An asparagine interrupts a largely hydrophobic helical face of our target, a phasin domain-containing protein from Alphaproteobacteria. Around it lie alanines, phenylalanines and a methionine, with charged and polar side chains farther out.

The target sequence is: MRERTLIEKAKVLIVESSANVRAYQAKLLEIAQANMQFAFEFAQRLATIRSPVEFPSVIAEFTSKRAAMLRQHSKGMAELSTKR

Our starting design is a 79-residue minibinder that meets the target with two helices: NYPIAALKFLIETVKEDMKENKGILKEVEEIEEETDDEEDKKDSKKTAKKLKKILKMQDKFEKSAEKLVKFLEAEEKKN

In silico complex, binder last:
Amino acid sequence: MRERTLIEKAKVLIVESSANVRAYQAKLLEIAQANMQFAFEFAQRLATIRSPVEFPSVIAEFTSKRAAMLRQHSKGMAELSTKR
Amino acid sequence: NYPIAALKFLIETVKEDMKENKGILKEVEEIEEETDDEEDKKDSKKTAKKLKKILKMQDKFEKSAEKLVKFLEAEEKKN
């Protein structure tokens, strides 16, 4: 109960800045769209494989791309959290 | 089997991404509840609607991929 009050105060500070709220939500939506787009790109790449020897390199490529995407999402969220 | 393993990896990735997007949807819904500005409430409602559509598409994609894996596993057993 008391812990929720502290969390609620943090949310109120974010919400009171209307410009920051819209920028924050736009970033969240961008992340959600990127997550969906990644799956489509991965599926498309898998569909073009002609030989079993290609699978390990394709999986490695997309594992790396996913790690980079997740780091970008974390960085983008952290930048918004420090804005007024 | 590489094709089945690759599809299973894709499916697990989509499930993880859906979990993140569900968290995003919950956060947007909390913002809508707590904001007093009517234009911001409207923006949050619009954003939540788009997120629900994304989650619906991800769910359909994940389920279709699961069906393909089951089909391929059944075909492998015949051969």
């Amino acid at each position: 109960m008391r812990e929720r009050t502290l969390i609620e105060k943090a949310k109120v500070l974010i919400v009171e800045s209307s410009a920051n709220v819209r920028a924050y939500q736009a970033k969240l939506l961008e992340i959600a769209q990127a997550n969906m787009q990644f799956a489509f790109e991965f599926a498309q790449r898998l569909a073009t494989i002609r030989s079993p020897v290609e699978f390990p390199s394709v999986i490695a490529e997309f594992t790396s791309k996913r790690a980079a995407m997740l780091r970008q999402h974390s960085k983008g969220m952290a930048e918004l959290s420090t804005k007024r | 089997n590489y094709p089945i393993a690759a599809l299973k990896f894709l499916i697990e990735t989509v499930k993880e991404d859906m979990k993140e997007n569900k968290g995003i949807l919950k956060e947007v819904e909390e913002i809508e509840e707590e904001t007093d500005d009517e234009e911001d409430k409207k923006d949050s409602k619009k954003t939540a609607k788009k997120l629900k559509k994304i989650l619906k598409m991800q769910d359909k994609f994940e389920k279709s991929a699961e069906k393909l894996v089951k089909f391929l596993e059944a075909e492998e057993k015949k051969n």

Every structure and binding outcome here is a computational prediction; nothing has been measured in a laboratory. Each candidate is built from the running best and compared with it. Replacements always belong to the binder, and the residues they touch belong to the target.

Problem: Is P3V/A6R/E20T/N21R predicted to bind more tightly than the starting design? Binder P3 rests on target F55, and A6 on L46 and F55. E20 and N21 hydrogen bond to that asparagine, N35, and N21 also to the backbone of A32.

Solution: No; predicted binding is far weaker. No reliable bound arrangement emerges, so we cannot read new contacts. Arginine may be too bulky for either close-fitting position.

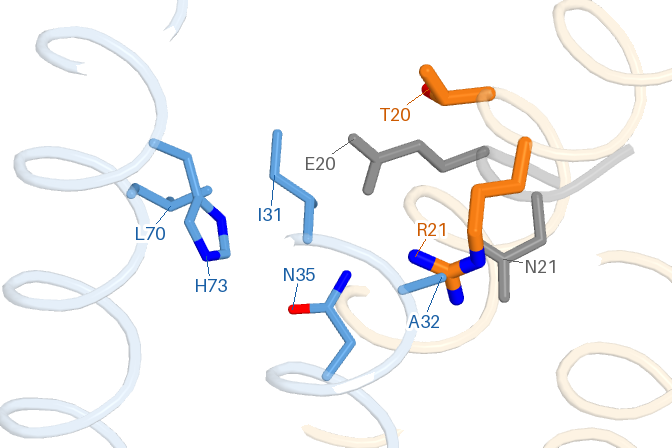
N21R and E20T near target I31, A32 and N35, with old side chains gray, new ones orange and target residues blue. Only one of the repeated predictions is pictured each time, with dashes for its possible hydrogen bonds; only those that persist from model to model count as bonds in the text.

Problem: Does A6R/I24L/E27K/D40E tend to improve or spoil predicted binding? Besides A6, this changes I24, which lies against target L28 and I31; E27, hydrogen bonded to Y24; and D40, which engages S18 and R22.

Solution: It spoils it badly, and the complex is again too uncertain to interpret. A6R is a recurring suspect, since it brings a long, charged chain to a hydrophobic patch, but it is never tested alone.

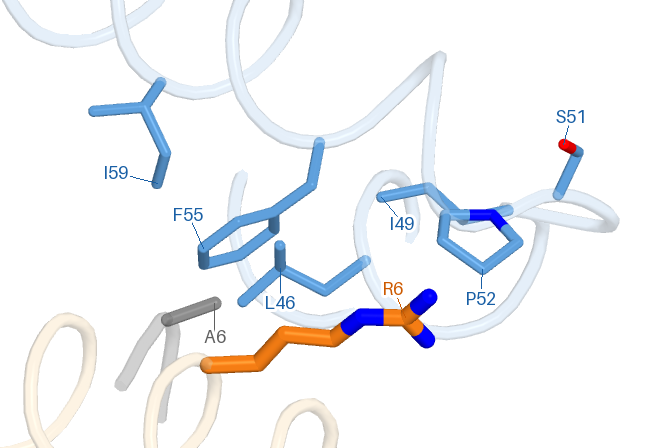
A6R beside target L46, F55 and I59.

Problem: Is the computed effect of F9Y/T13Y/V14M/E27L enhancing, neutral or detrimental? Binder F9 contacts target F42 and I59, T13 meets F38 and R66, V14 grazes A39, and E27 bonds to Y24.

Solution: Detrimental. Y9 keeps its partners, Y13 adds A39, F42 and a hydrogen bond to R66, M14 settles on A39, and L27 moves to L28. However, binder Y2, P3 and A6 each lose contact, suggesting that the added bulk lifts the helix's beginning away.

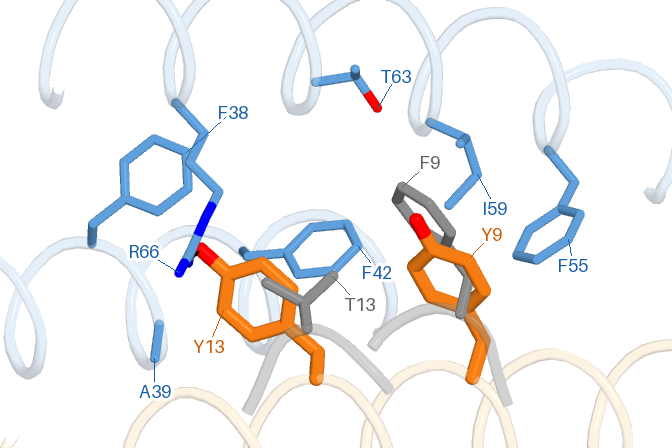
T13Y and F9Y among target F38, F42, I59 and R66.

Problem: Would D17Y/V28W be expected to outperform the running best? Binder D17 touches target N35 and forms a salt bridge with R66, while V28 sits against Q25.

Solution: No, it is expected to underperform by a wide margin, with no dependable placement on the target. Two large aromatic rings may simply not fit where short side chains sat.

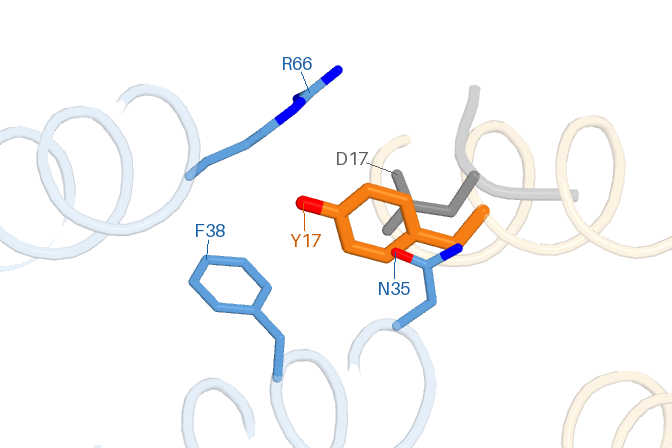
D17Y near target N35, F38 and R66.

Problem: How does E30L/I31L/T47E/I54Y affect predicted binding strength? Binder E30 has no stable partner, I31 meets target Y24 and Q25, T47 skims Q25 and L29, and I54 covers A32, Q33 and M36.

Solution: It drops sharply. Without a trustworthy complex the cause stays open, though tyrosine could crowd the surface that I54 fits.

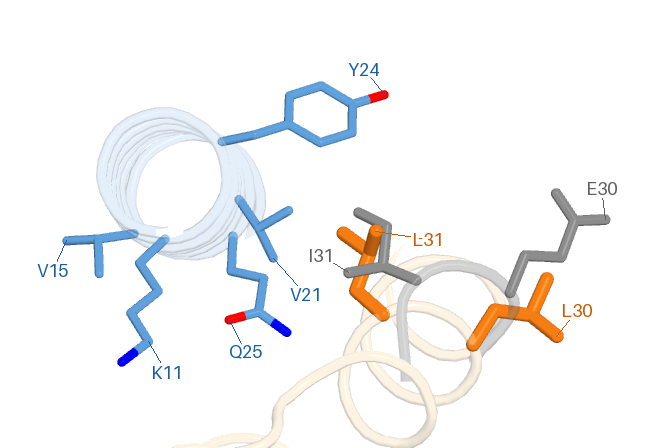
I31L and E30L near target K11, V21, Y24 and Q25.

Problem: Is E27A/D40V predicted to bind more tightly? Binder E27 hydrogen bonds to target Y24. D40 hydrogen bonds to S18 and pairs with the charge of R22.

Solution: Yes, much more tightly in the prediction, and it becomes the running best. A27 nestles against target L6 and I7, while V40 contacts S18, V21 and R22. Binder K26 and E30 also reach the target's first helical turns, although D43 loses its bond to Q25. Exchanging acids for compact nonpolar groups probably lets these surfaces close together; the two replacements share the credit.

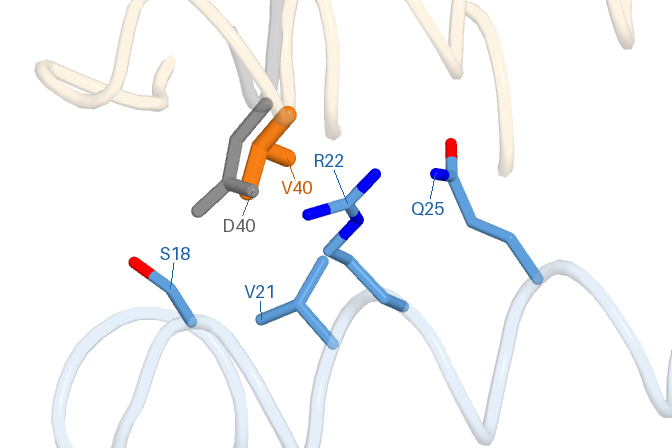
D40V beside target S18, V21 and R22.

Problem: Does E20Y/I31T/D37N/K50H help or harm modelled binding? Binder E20 now bonds to target M1 and N35, and I31 sits among A10, V21, Y24 and Q25. D37 bonds to S18, and K50 leans on L29.

Solution: It harms it greatly. Y20 and T31 have no lasting contacts, N37 only brushes S18, and H50 retains L29. Binder N21 also loses its bond to N35. Giving up both hydrophobic contact and hydrogen bonds plausibly explains the fall.

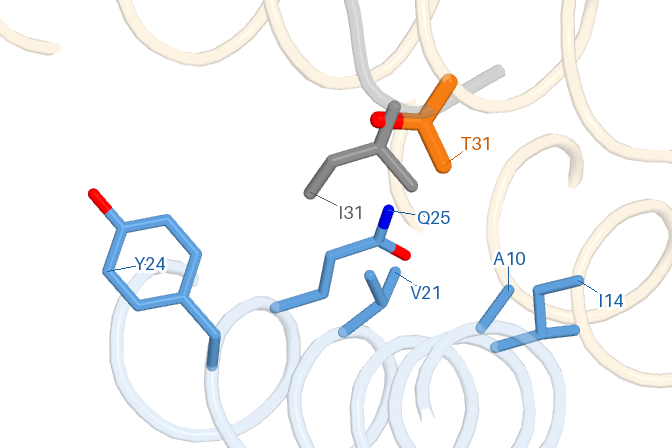
I31T near target A10, V21, Y24 and Q25.

Problem: Is I31L/V40A/D43E/F61Y enhancing, neutral or detrimental to predicted affinity? Binder I31 and V40 share target V21, D43 forms a salt bridge with R22, and F61 covers A39, F40 and A43.

Solution: Strongly detrimental. L31 loses A10 and V21, A40 disengages, and E43 scarcely reaches R22. Y61 bonds to the backbone of A39 and keeps F40 but leaves A43. Even conservative replacements seem able to loosen the fit when combined.

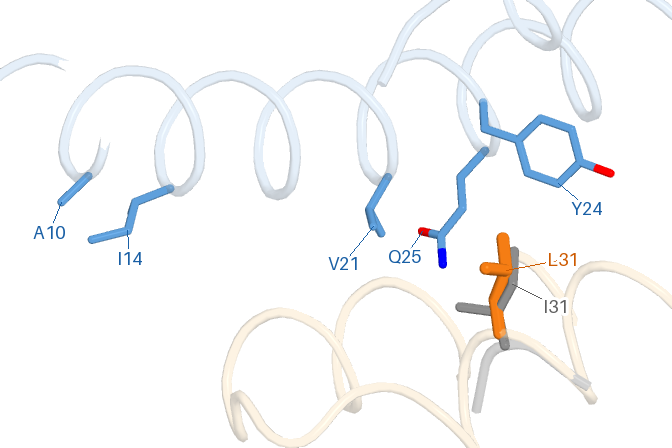
I31L near target A10, V21, Y24 and Q25.

Problem: Should we expect D17S/E30D/D37E/D43N to beat the running best? Binder D17 and D43 form salt bridges with target R66 and R22, respectively. E30 lies along I7 and K11, and D37 bonds to S18.

Solution: No, predicted performance is on par, and we keep the running best. S17 retains N35, D30 lets go, E37 makes only glancing contact, and N43 bonds to Q25. Both salt bridges vanish without a net cost, suggesting that neither is essential.

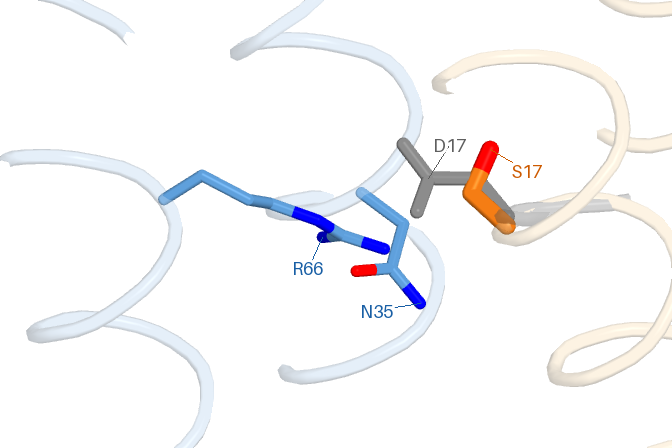
D17S beside target N35 and R66.

Problem: What does P3S/E16Q/V28D/T35I do to computed binding strength? Binder P3 touches target F55 and E16 pairs with R66. V28 lightly meets Q25 and L28, and T35 grazes I14.

Solution: It decreases greatly. D28 gains a hydrogen bond to Q25 and I35 reaches V21, but S3 and Q16 retreat, and binder K26, A27 and E30 lose contacts. Placing an acid near target L28 may carry a cost for shedding water that one bond cannot repay.

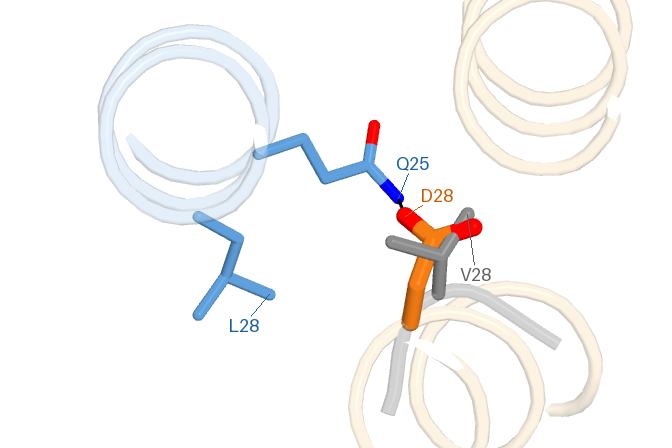
V28D beside target Q25 and L28.

Problem: Does L10S/M57L bind more tightly in the prediction? Binder L10 fills the space among target A39, F42 and A43, while M57 spans M36 and F40.

Solution: No; predicted binding is much weaker. S10 only brushes F42 and L46, and L57 keeps M36 but loses F40. The serine is the likelier cause, being too small and polar to fill a leucine's hydrophobic seat.

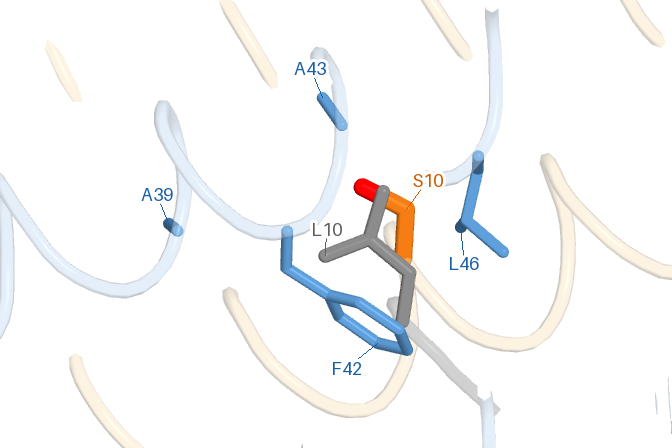
L10S among target A39, F42, A43 and L46.

Problem: Does P3E/T13I/D17A/E20Q tend to improve or spoil predicted binding? Binder P3 meets target F55, T13 meets F38 and R66, D17 engages N35 and R66, and E20 bonds to M1 and N35.

Solution: It improves it, and all four replacements enter the running best. Binder E3 keeps F55, I13 lies against F38 and F42, A17 retains N35, and Q20 preserves the hydrogen bond to N35. Isoleucine likely suits the phenylalanines better than threonine does, and removing acids may ease burial around N35, but their contributions cannot be separated.

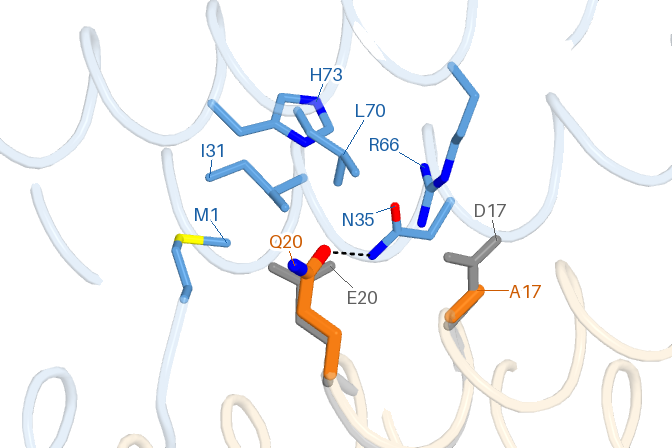
E20Q and D17A near target M1, N35 and R66.

Problem: How would you classify A6Y/Q20V for predicted affinity: enhancing, neutral or detrimental? Binder A6 tucks among target L46, F55 and I59, and Q20 hydrogen bonds to N35.

Solution: Detrimental. Y6 keeps F55 and I59 but loses L46, V20 cannot make the hydrogen bond, and binder F9 slips off T63. Crowding at position 6 would fit the earlier arginine results, though the missing bond could matter too.

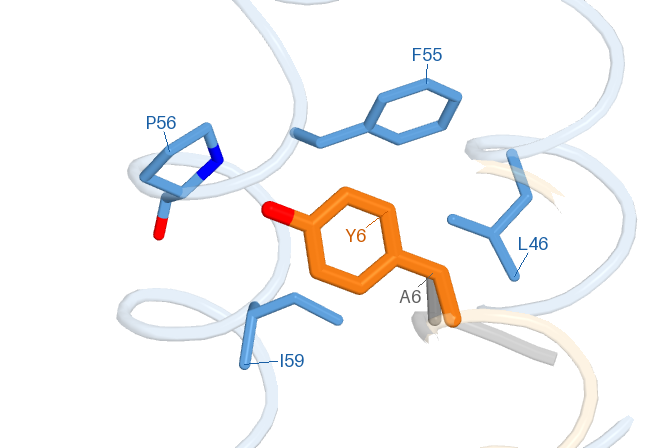
A6Y among target L46, F55 and I59.

Problem: Is E3D/F9Y/A17E/A27Y predicted to outperform the running best? Binder E3 touches target F55; F9 touches F42, I59 and T63; A17 touches N35; and A27 touches L6 and I7.

Solution: No, it falls far short in the prediction. D3 and E17 keep their partners, and Y9 hydrogen bonds to T63. Y27 shifts to Y24 and L28, while binder I24 loses target I31 and A32. Larger residues at the two alanine positions probably disturb the close fit.

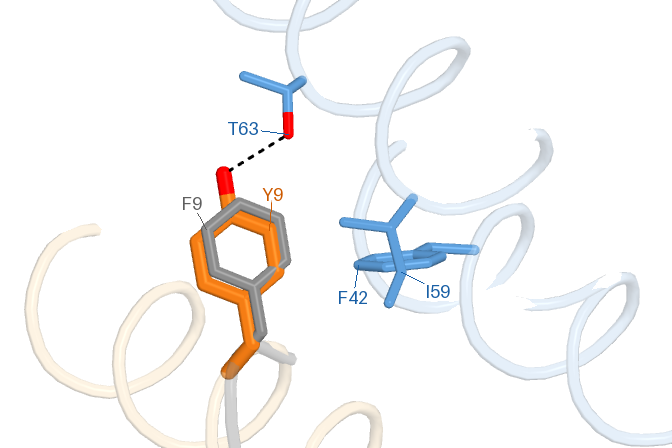
F9Y beside target F42, I59 and T63.

Problem: What impact does E39A/M57K have on modelled binding strength? Binder E39 is only loosely near target R22, and M57 contacts M36 and F40.

Solution: Essentially none, so the running best stays. A39 remains marginal, and K57 loses F40 but holds M36, presumably through lysine's hydrocarbon stem. That tolerance strengthens the case against L10S earlier.

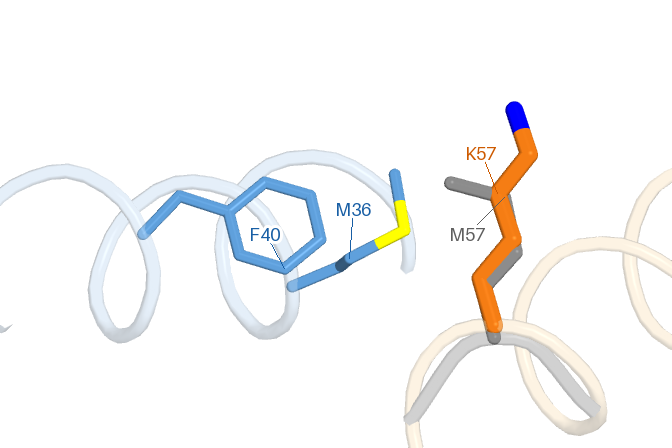
M57K beside target M36 and F40.

Problem: Is tighter binding predicted for E3R/L7E/Q20L/N21R? Binder E3 rests on target F55 and L7 skims L46. Q20 and N21 both bond to N35, and N21 also to the backbone of A32.

Solution: No; it is predicted to be far weaker. R3 adds a bond to the backbone of L46, E7 stays peripheral, and R21 keeps the A32 bond. But neither L20 nor R21 bonds to N35, and binder I24 loses target I31 and A32. Leaving that asparagine without its partners is a plausible cost.

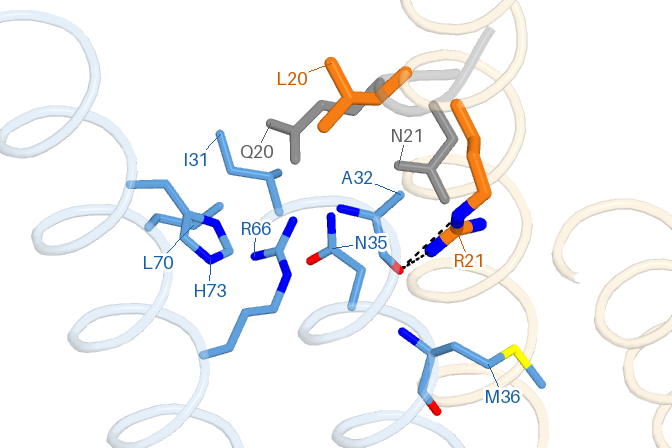
N21R and Q20L around target I31, A32 and N35.

Problem: Does A5G/M57K improve or spoil computed binding? Binder A5 has no regular target partner, while M57 lies across M36 and F40.

Solution: It seems to do neither, and is not carried forward. G5 stays out of contact and K57 again holds only M36, suggesting that position 57 can spare F40.

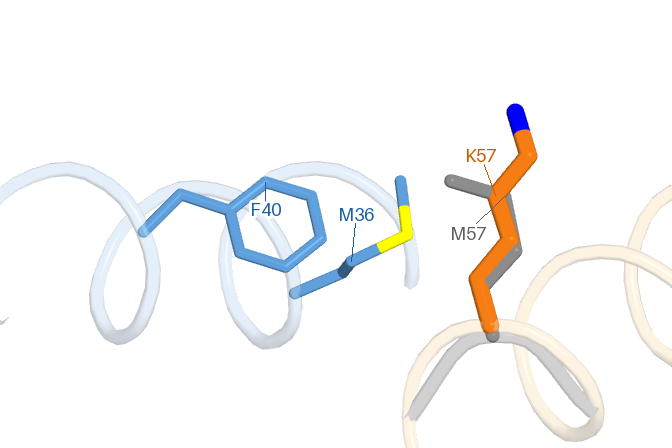
M57K near target M36 and F40.

Problem: Is Q58L/F61L enhancing, neutral or detrimental for predicted affinity? Binder Q58 contacts target M36, and F61 contacts A39, F40 and A43.

Solution: Neutral, leaving the running best in place. Both leucines keep the old partners, while small gains and losses appear elsewhere. Position 61 apparently can manage without an aromatic ring.

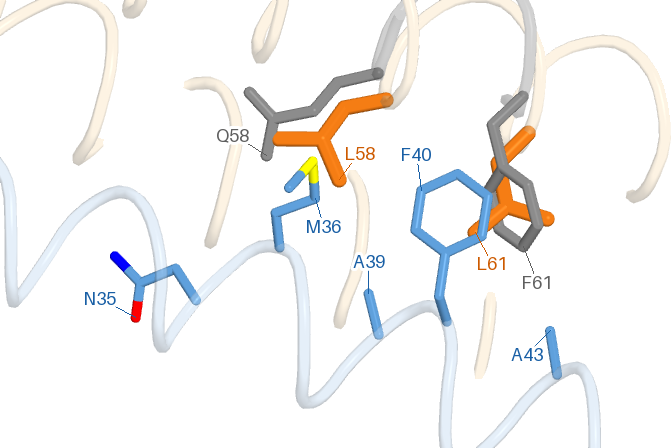
F61L and Q58L near target M36, A39, F40 and A43.

The overall best carries P3E/T13I/D17A/E20Q/E27A/D40V. It has a confidently modelled interface and is predicted to bind far better than the start.

Its sequence is: NYEIAALKFLIEIVKEAMKQNKGILKAVEEIEEETDDEEVKKDSKKTAKKLKKILKMQDKFEKSAEKLVKFLEAEEKKN

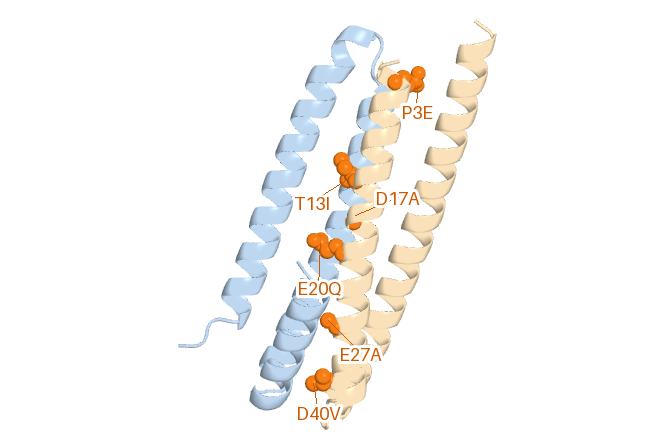
The final complex, with the target pale blue, the binder pale orange and side chains that differ from the start as orange spheres.

What does this target want? The predictions favor a close, mostly nonpolar fit, with the caution that every replacement was tested alongside others. Binder F9, L10 and I13 cover the patch around target F38 and F42, while I24, I54 and F61 extend the contact from L28 to A43. Binder I31 and V40 supply branched side chains around target V21. Alanine suits binder positions 6, 17 and 27, where the surfaces appear to come close. Target N35 is best served by hydrogen-bonding partners, here the amides of binder Q20 and N21.

The predictions allow lysine at binder position 57 and leucine at 58 and 61, and do not require the salt bridges from 17 and 43. They argue against bulk at the alanine positions, a small polar residue at 10, reshaping I31, and stripping target N35 of its hydrogen bonds.